# Shaping a nanobody against a FeoA domain

Target, a FeoA domain protein from Eubacterium: MKKLPLSCVPIGAVGFVDCVADISSKKRLVEMGFTKKARVIPLHISPGGDPVAYFVKGVVIAVRHEDAENILVTIGEE

Starting nanobody: DVQLVESGGGLVQPGGSLRLSCAASESNFSRSNMAWYRQGPGEQRELVAVIFPDDDAEYADSVKGRFTISRDNAKNMVYLLMSNLRPEDTAVYYCNRIAGGPWGQGTQVTVSS

Structure prediction before any mutation:
């Protein structure tokens, strides 16, 4: 399995949350749905390159790069 | 090129049901993440449901329990069974890959008493 920051997952690829880094925003990100094994799908990038819209647990959430880089995911290759 | 043809829309009363169909010409259809989107009057296109290659599905909260996405890989078809329809479900419905791409014409669903 390949582990990478959510900010590095290509548009349309499916990531599975592994963990959120132990930072001040961790609780907020977990409450938004970024919990272990949750599927997260990057859908589109805003015109300025940030934030990116993600589909997670039935909702679309805009996440800025500074938060997304702290969400560690695996891509579904085994 | 991917071509997508949506059908099955129409006028239905609140509480009614419709089944939408999407014919896809994509060569690796069985390995694709396919989705239904909708766009209501004056609104942005929004994701409604997604189906993965393993036939698992995820739904927008607004349609959970009422809509069912399915696929037939032998026929390169994606379906959306819509039940207990509400006026707020009125939209043009489109199918596509999750990441988007060339859009079809869509199929109009109108829920009105």

The target site spans strand residues Arg39, Ile41, Leu43, Phe55, Val56 and Val59, and loop residues Pro10 to Val14, Lys57, Gly58, Glu77 and Glu78. Numbering is sequential along each chain, with no antibody scheme.

All structures and binding effects here, however plausible, are computed predictions rather than measurements. Each design changes the binder and is compared with the reference, the best design so far.

## CDR3 and its CDR2 neighbours

Problem: The starting nanobody has no reliably modelled position on the target. Would changing isoleucine 98 to leucine and alanine 99 to arginine, both in CDR3, be a gain or a loss for binding?

Solution: A predicted gain, giving a new reference. Leu98 rests against target Ile41, while Arg99 lies against target Gly12 and forms a salt bridge with Glu78. Hydrophobic contact and charge pairing may both help.

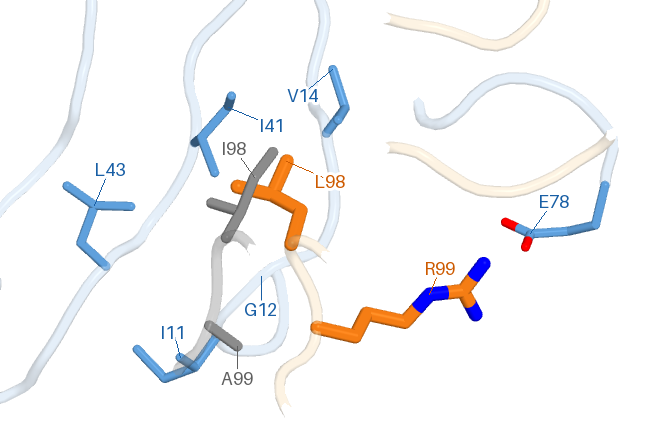
Isoleucine 98 to leucine and alanine 99 to arginine near target Gly12, Ile41 and Glu78, with old side chains gray, new ones orange and target residues blue. Dashes in these pictures mark polar contacts in a single prediction; a bond that most other predictions lack is treated as absent in the text.

Problem: Binder Tyr59 in CDR2 grazes target Phe55 and Gly58, and Leu98 meets target Ile41. How do tyrosine 59 to phenylalanine and leucine 98 to methionine alter recognition?

Solution: Predicted recognition worsens, and the binder's placement becomes uncertain. Flexible methionine may fit less snugly, though either change could be responsible.

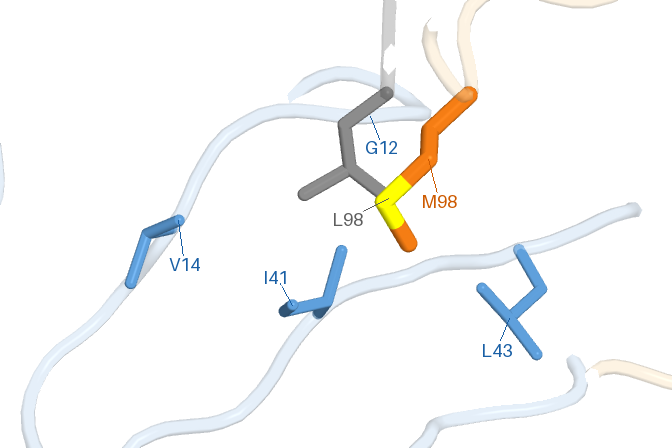
Leucine 98 to methionine near target Val14, Ile41 and Leu43.

Problem: Binder Glu58 in CDR2 lies against target Arg39 in a salt bridge. In the model, does glutamate 58 to glutamine tighten or loosen the complex?

Solution: It loosens the modelled complex, leaving no dependable arrangement. Glutamine keeps the shape but drops the charge, which probably suits target Arg39 and nearby Lys57.

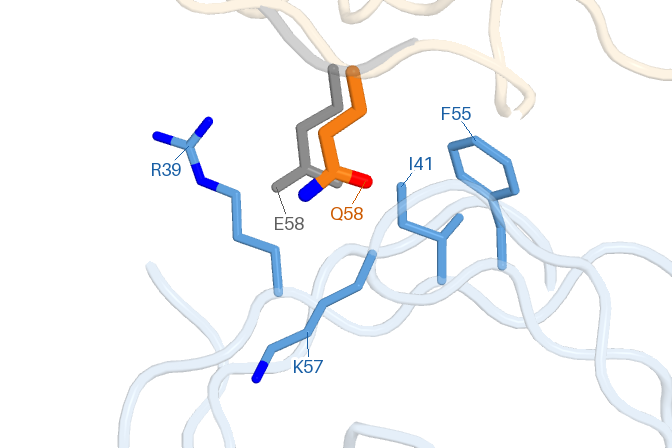
Glutamate 58 to glutamine near target Arg39, Phe55 and Lys57.

Problem: With Leu98 against target Ile41, how does leucine 98 to valine look for binding?

Solution: Poor; predicted binding deteriorates and docking becomes uncertain. Valine is shorter and branches nearer the backbone, so it probably fills this space less well.

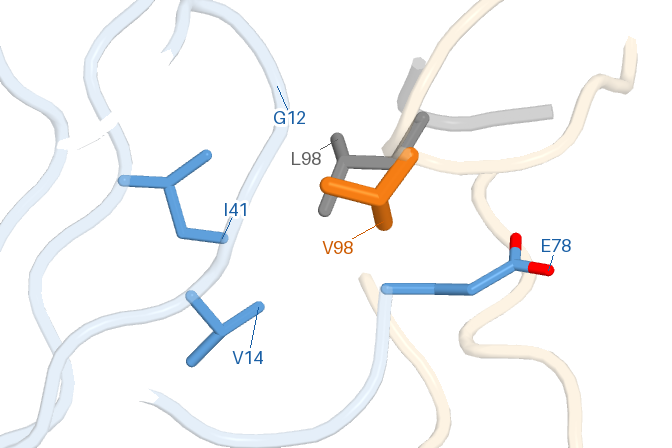
Leucine 98 to valine near target Gly12, Val14 and Ile41.

Problem: Tyr59 still skims target Phe55 and Gly58, and Leu98 touches target Ile41. Would tyrosine 59 to histidine with leucine 98 to phenylalanine be a gain or a loss?

Solution: A large predicted loss, with no convincing placement. A rigid ring may crowd the space leucine fills, though histidine could share the blame.

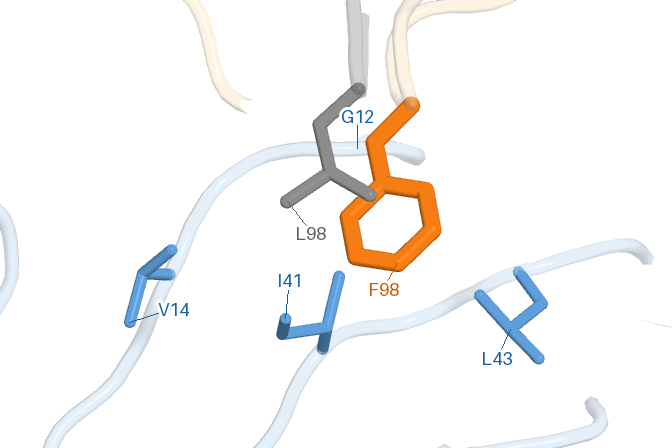
Leucine 98 to phenylalanine near target Val14, Ile41 and Leu43.

Problem: Binder Asp54 in CDR2 pairs with target Arg39, and Arg99 meets target Gly12 and Glu78. How do aspartate 54 to proline and arginine 99 to tyrosine alter recognition?

Solution: Predicted recognition worsens sharply, and docking is unresolved. Neither replacement can form a salt bridge, and proline may distort the loop; these effects cannot be separated.

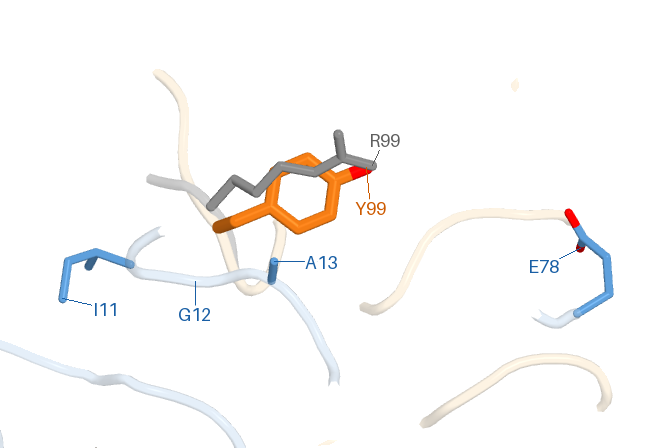
Arginine 99 to tyrosine near target Ile11, Gly12 and Glu78.

## Along CDR2 and into CDR1

Problem: Given Asp54's salt bridge with target Arg39, does aspartate 54 to arginine alone tighten or loosen the complex?

Solution: Neither; modelled binding is about the same, and the reference stays. Arg54 makes no lasting target contact, so the bridge appears dispensable.

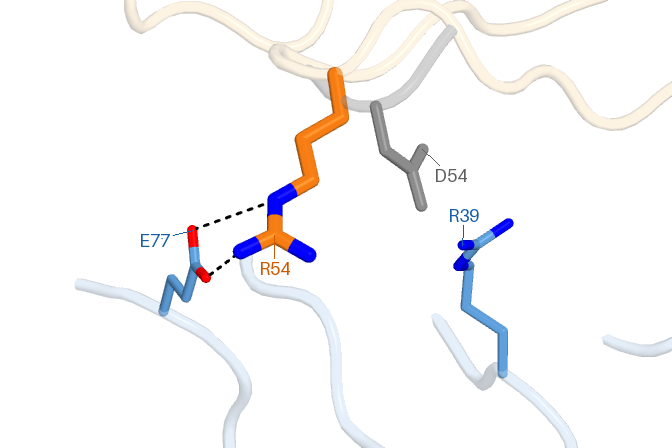
Aspartate 54 to arginine near target Arg39 and Glu77.

Problem: Tyr59 brushes target Phe55 and Gly58, while Gly101 in CDR3 has no stable contact. How does tyrosine 59 to leucine with glycine 101 to serine look for binding?

Solution: Promising: predicted binding improves, and both changes enter the reference. Contacts at these positions stay as they were, but binder Val50 now meets target Ile41, suggesting an indirect shift in fit.

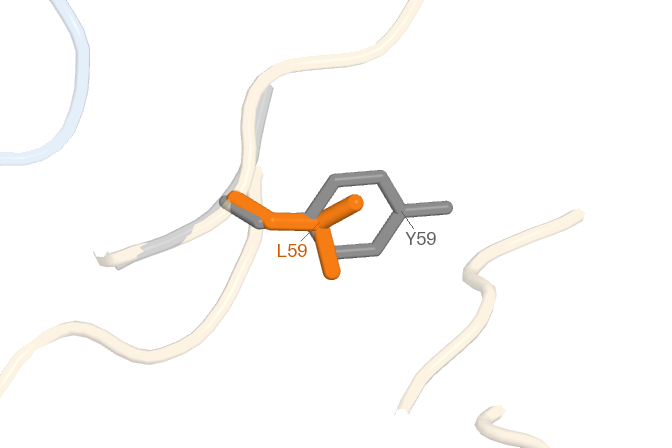
Tyrosine 59 to leucine, with no target residue close enough to draw.

Problem: Neither Ser32 in CDR1 nor Ala57 in CDR2 consistently touches the target. Would serine 32 to lysine and alanine 57 to threonine be a gain or a loss?

Solution: A predicted gain, and both are kept. Lys32 reaches target Glu78, Thr57 makes no regular contact, and binder Glu58 loses its bridge to target Arg39. A positive side chain beside an acid plausibly helps, although lysine's share is not isolated.

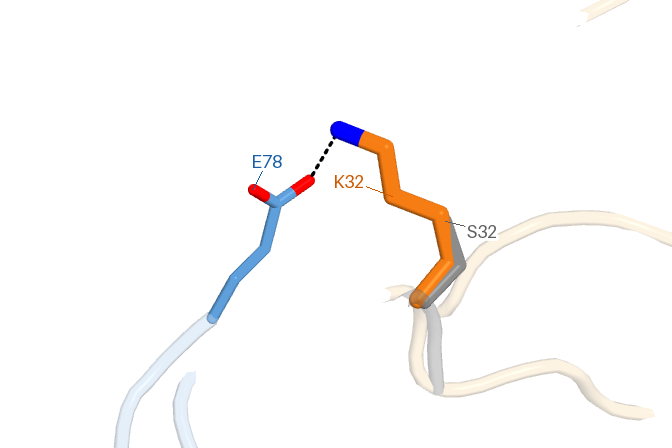
Serine 32 to lysine beside target Glu78.

Problem: Asp55 in CDR2 has no persistent target contact. How does aspartate 55 to glycine alter recognition?

Solution: Predicted recognition is essentially unchanged, so the reference keeps aspartate. Glycine also stays clear, suggesting this side chain contributes little.

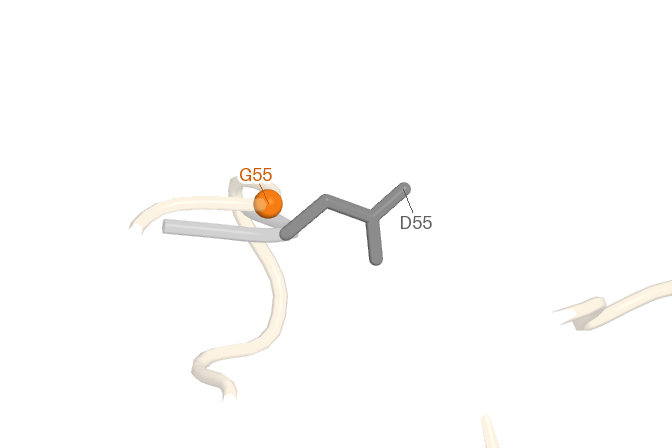
Aspartate 55 to glycine, with no target residue within drawing range.

Problem: Pro53 in CDR2 likewise lacks a lasting contact. Does proline 53 to threonine tighten or loosen the complex?

Solution: It tightens the modelled complex and joins the reference. Thr53 gains no steady contact to explain this; removing proline's constraint may let the loop settle.

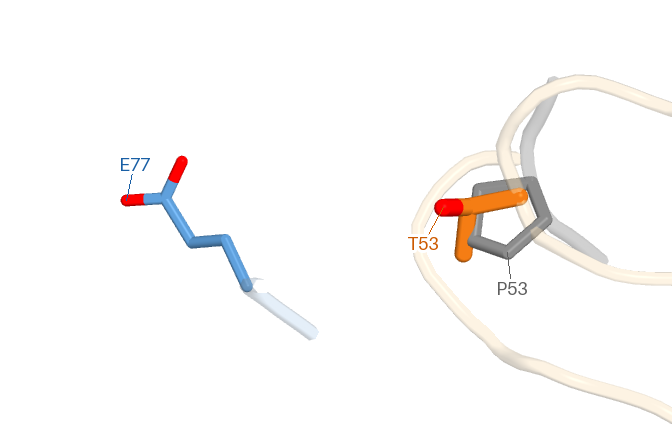
Proline 53 to threonine near target Glu77.

Problem: Asp56 in CDR2 rests on target Arg39 and forms a salt bridge with it. How does aspartate 56 to glutamate look for binding?

Solution: Promising: predicted binding improves, and the reference takes glutamate. Glu56 still lies against Arg39 without the bridge, while binder framework residue Lys64 gains a hydrogen bond to target Lys57's backbone. The extra length may let the binder seat differently.

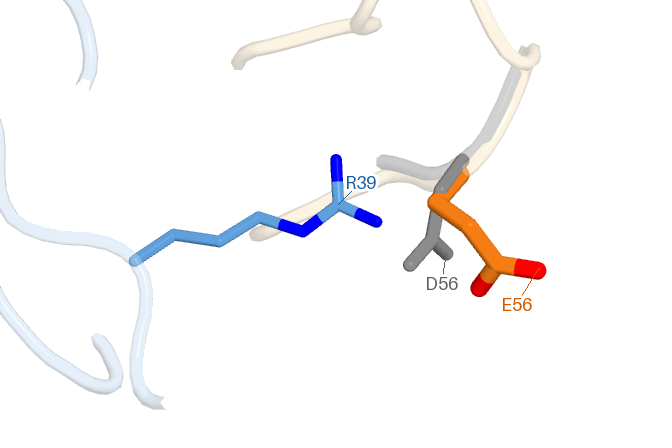
Aspartate 56 to glutamate beside target Arg39.

## Facing target Val14, Ile41 and Glu78

Problem: Phe52 in CDR2 covers target Val14, Arg39 and Ile41, and Asp54 pairs with that arginine. Would phenylalanine 52 to valine with aspartate 54 to tyrosine be a gain or a loss?

Solution: A large predicted loss, with no trustworthy docking. Since position 54 tolerated arginine, losing the broad ring at 52 is the likelier cause, though tyrosine may also interfere.

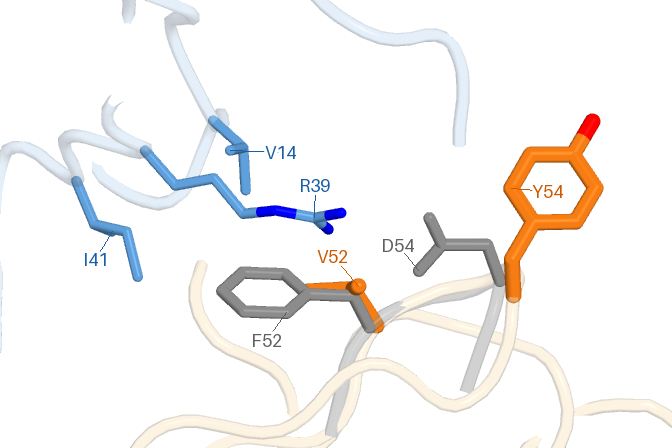
Phenylalanine 52 to valine and aspartate 54 to tyrosine, laid onto the earlier design's pose near target Val14, Arg39 and Ile41.

Problem: Asn33 in CDR1 hydrogen-bonds to target Glu78. How does asparagine 33 to methionine alter recognition?

Solution: Predicted recognition worsens greatly. Met33 only grazes target Gly12, Val14, Ile41 and Glu78, apparently a poor exchange for the hydrogen bond.

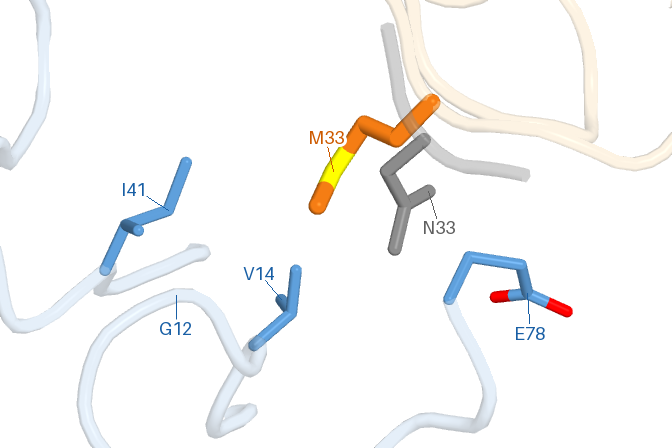
Asparagine 33 to methionine near target Gly12, Val14, Ile41 and Glu78.

Problem: Binder Glu58 now rests on target Phe55 and Lys57 and hydrogen-bonds to the backbone of target Lys57 and Gly58. Leu98 meets target Gly12 and Ile41. Do glutamate 58 to asparagine and leucine 98 to valine tighten or loosen the complex?

Solution: They loosen the modelled complex greatly. Asn58 keeps only target Phe55, and Val98 only target Ile41. Binder Asn33 loses its hydrogen bond, and binder Asp61 stops resting on target Gly58. Both shorter side chains probably fall short, and valine was already unfavorable alone.

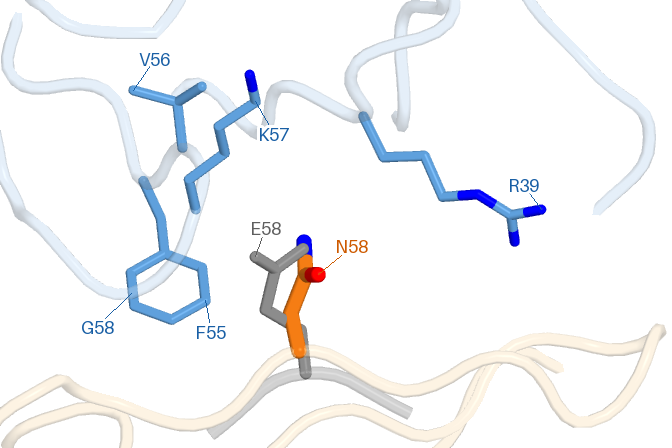
Glutamate 58 to asparagine near target Phe55, Lys57 and Gly58.

Problem: With Asn33 hydrogen-bonded to target Glu78, how does asparagine 33 to aspartate look for binding?

Solution: Very poor; predicted binding deteriorates steeply. Asp33 merely brushes target Val14, and binder Glu58 loses its bond to target Lys57's backbone. Like methionine, aspartate lacks the amide donor that Glu78 seems to need, and it may also repel that acid.

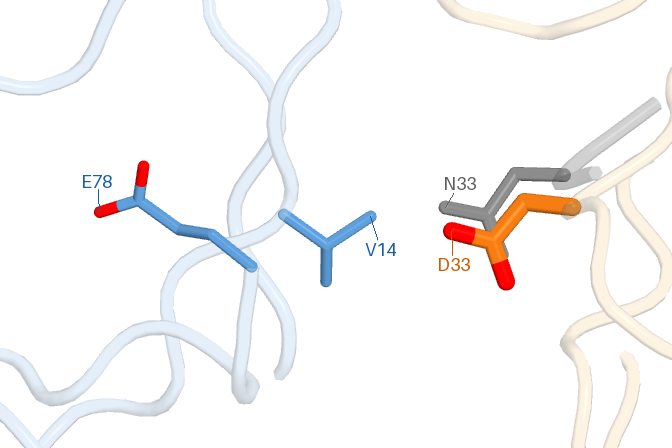
Asparagine 33 to aspartate near target Val14 and Glu78.

## What this target wants

The best design is the reference that took glutamate 56. It has a confidently modelled interface and is predicted to bind far better than the start.

Its sequence: DVQLVESGGGLVQPGGSLRLSCAASESNFSRKNMAWYRQGPGEQRELVAVIFTDDETELADSVKGRFTISRDNAKNMVYLLMSNLRPEDTAVYYCNRLRGSPWGQGTQVTVSS

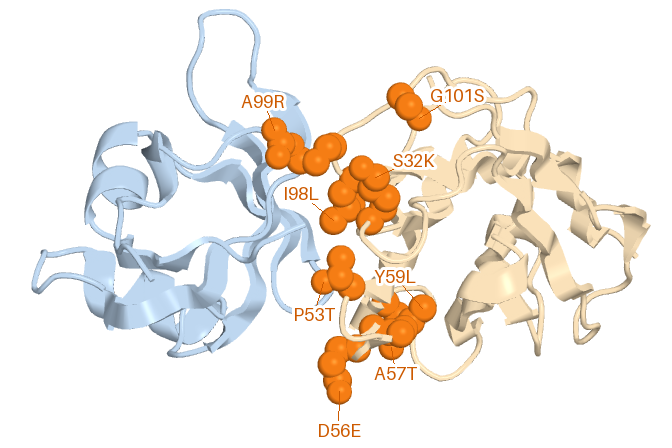
The final complex, with the target pale blue, the binder pale orange and side chains that differ from the start as orange spheres.

The predictions favor a hydrophobic centre, with binder Val50, Phe52 and Leu98 around target Ile41, and framework Leu47 on target Leu43 and Phe55. Leucine appears to have the preferred reach at 98, and a broad ring probably suits 52.

Beside target Glu78, they favor asparagine's neutral donor at binder position 33, and probably lysine at 32. Binder Arg99 ends up against target Gly12 and Ala13, hydrogen-bonded to Ile11's backbone.

Across the site, they favor glutamate at binder position 56, against target Arg39, and at 58, which joins binder Asp61 and Lys64 in bonding to the backbone of target Lys57 and Gly58. Individual salt bridges to Arg39 seem expendable, and binder positions 54 and 55 each tolerate a substitution.

The predictions argue against methionine or an acid at binder position 33, a neutral amide at 58 and valine at 98. Less certainly, they also disfavor methionine or phenylalanine at 98, shrinking 52, and tyrosine at 99.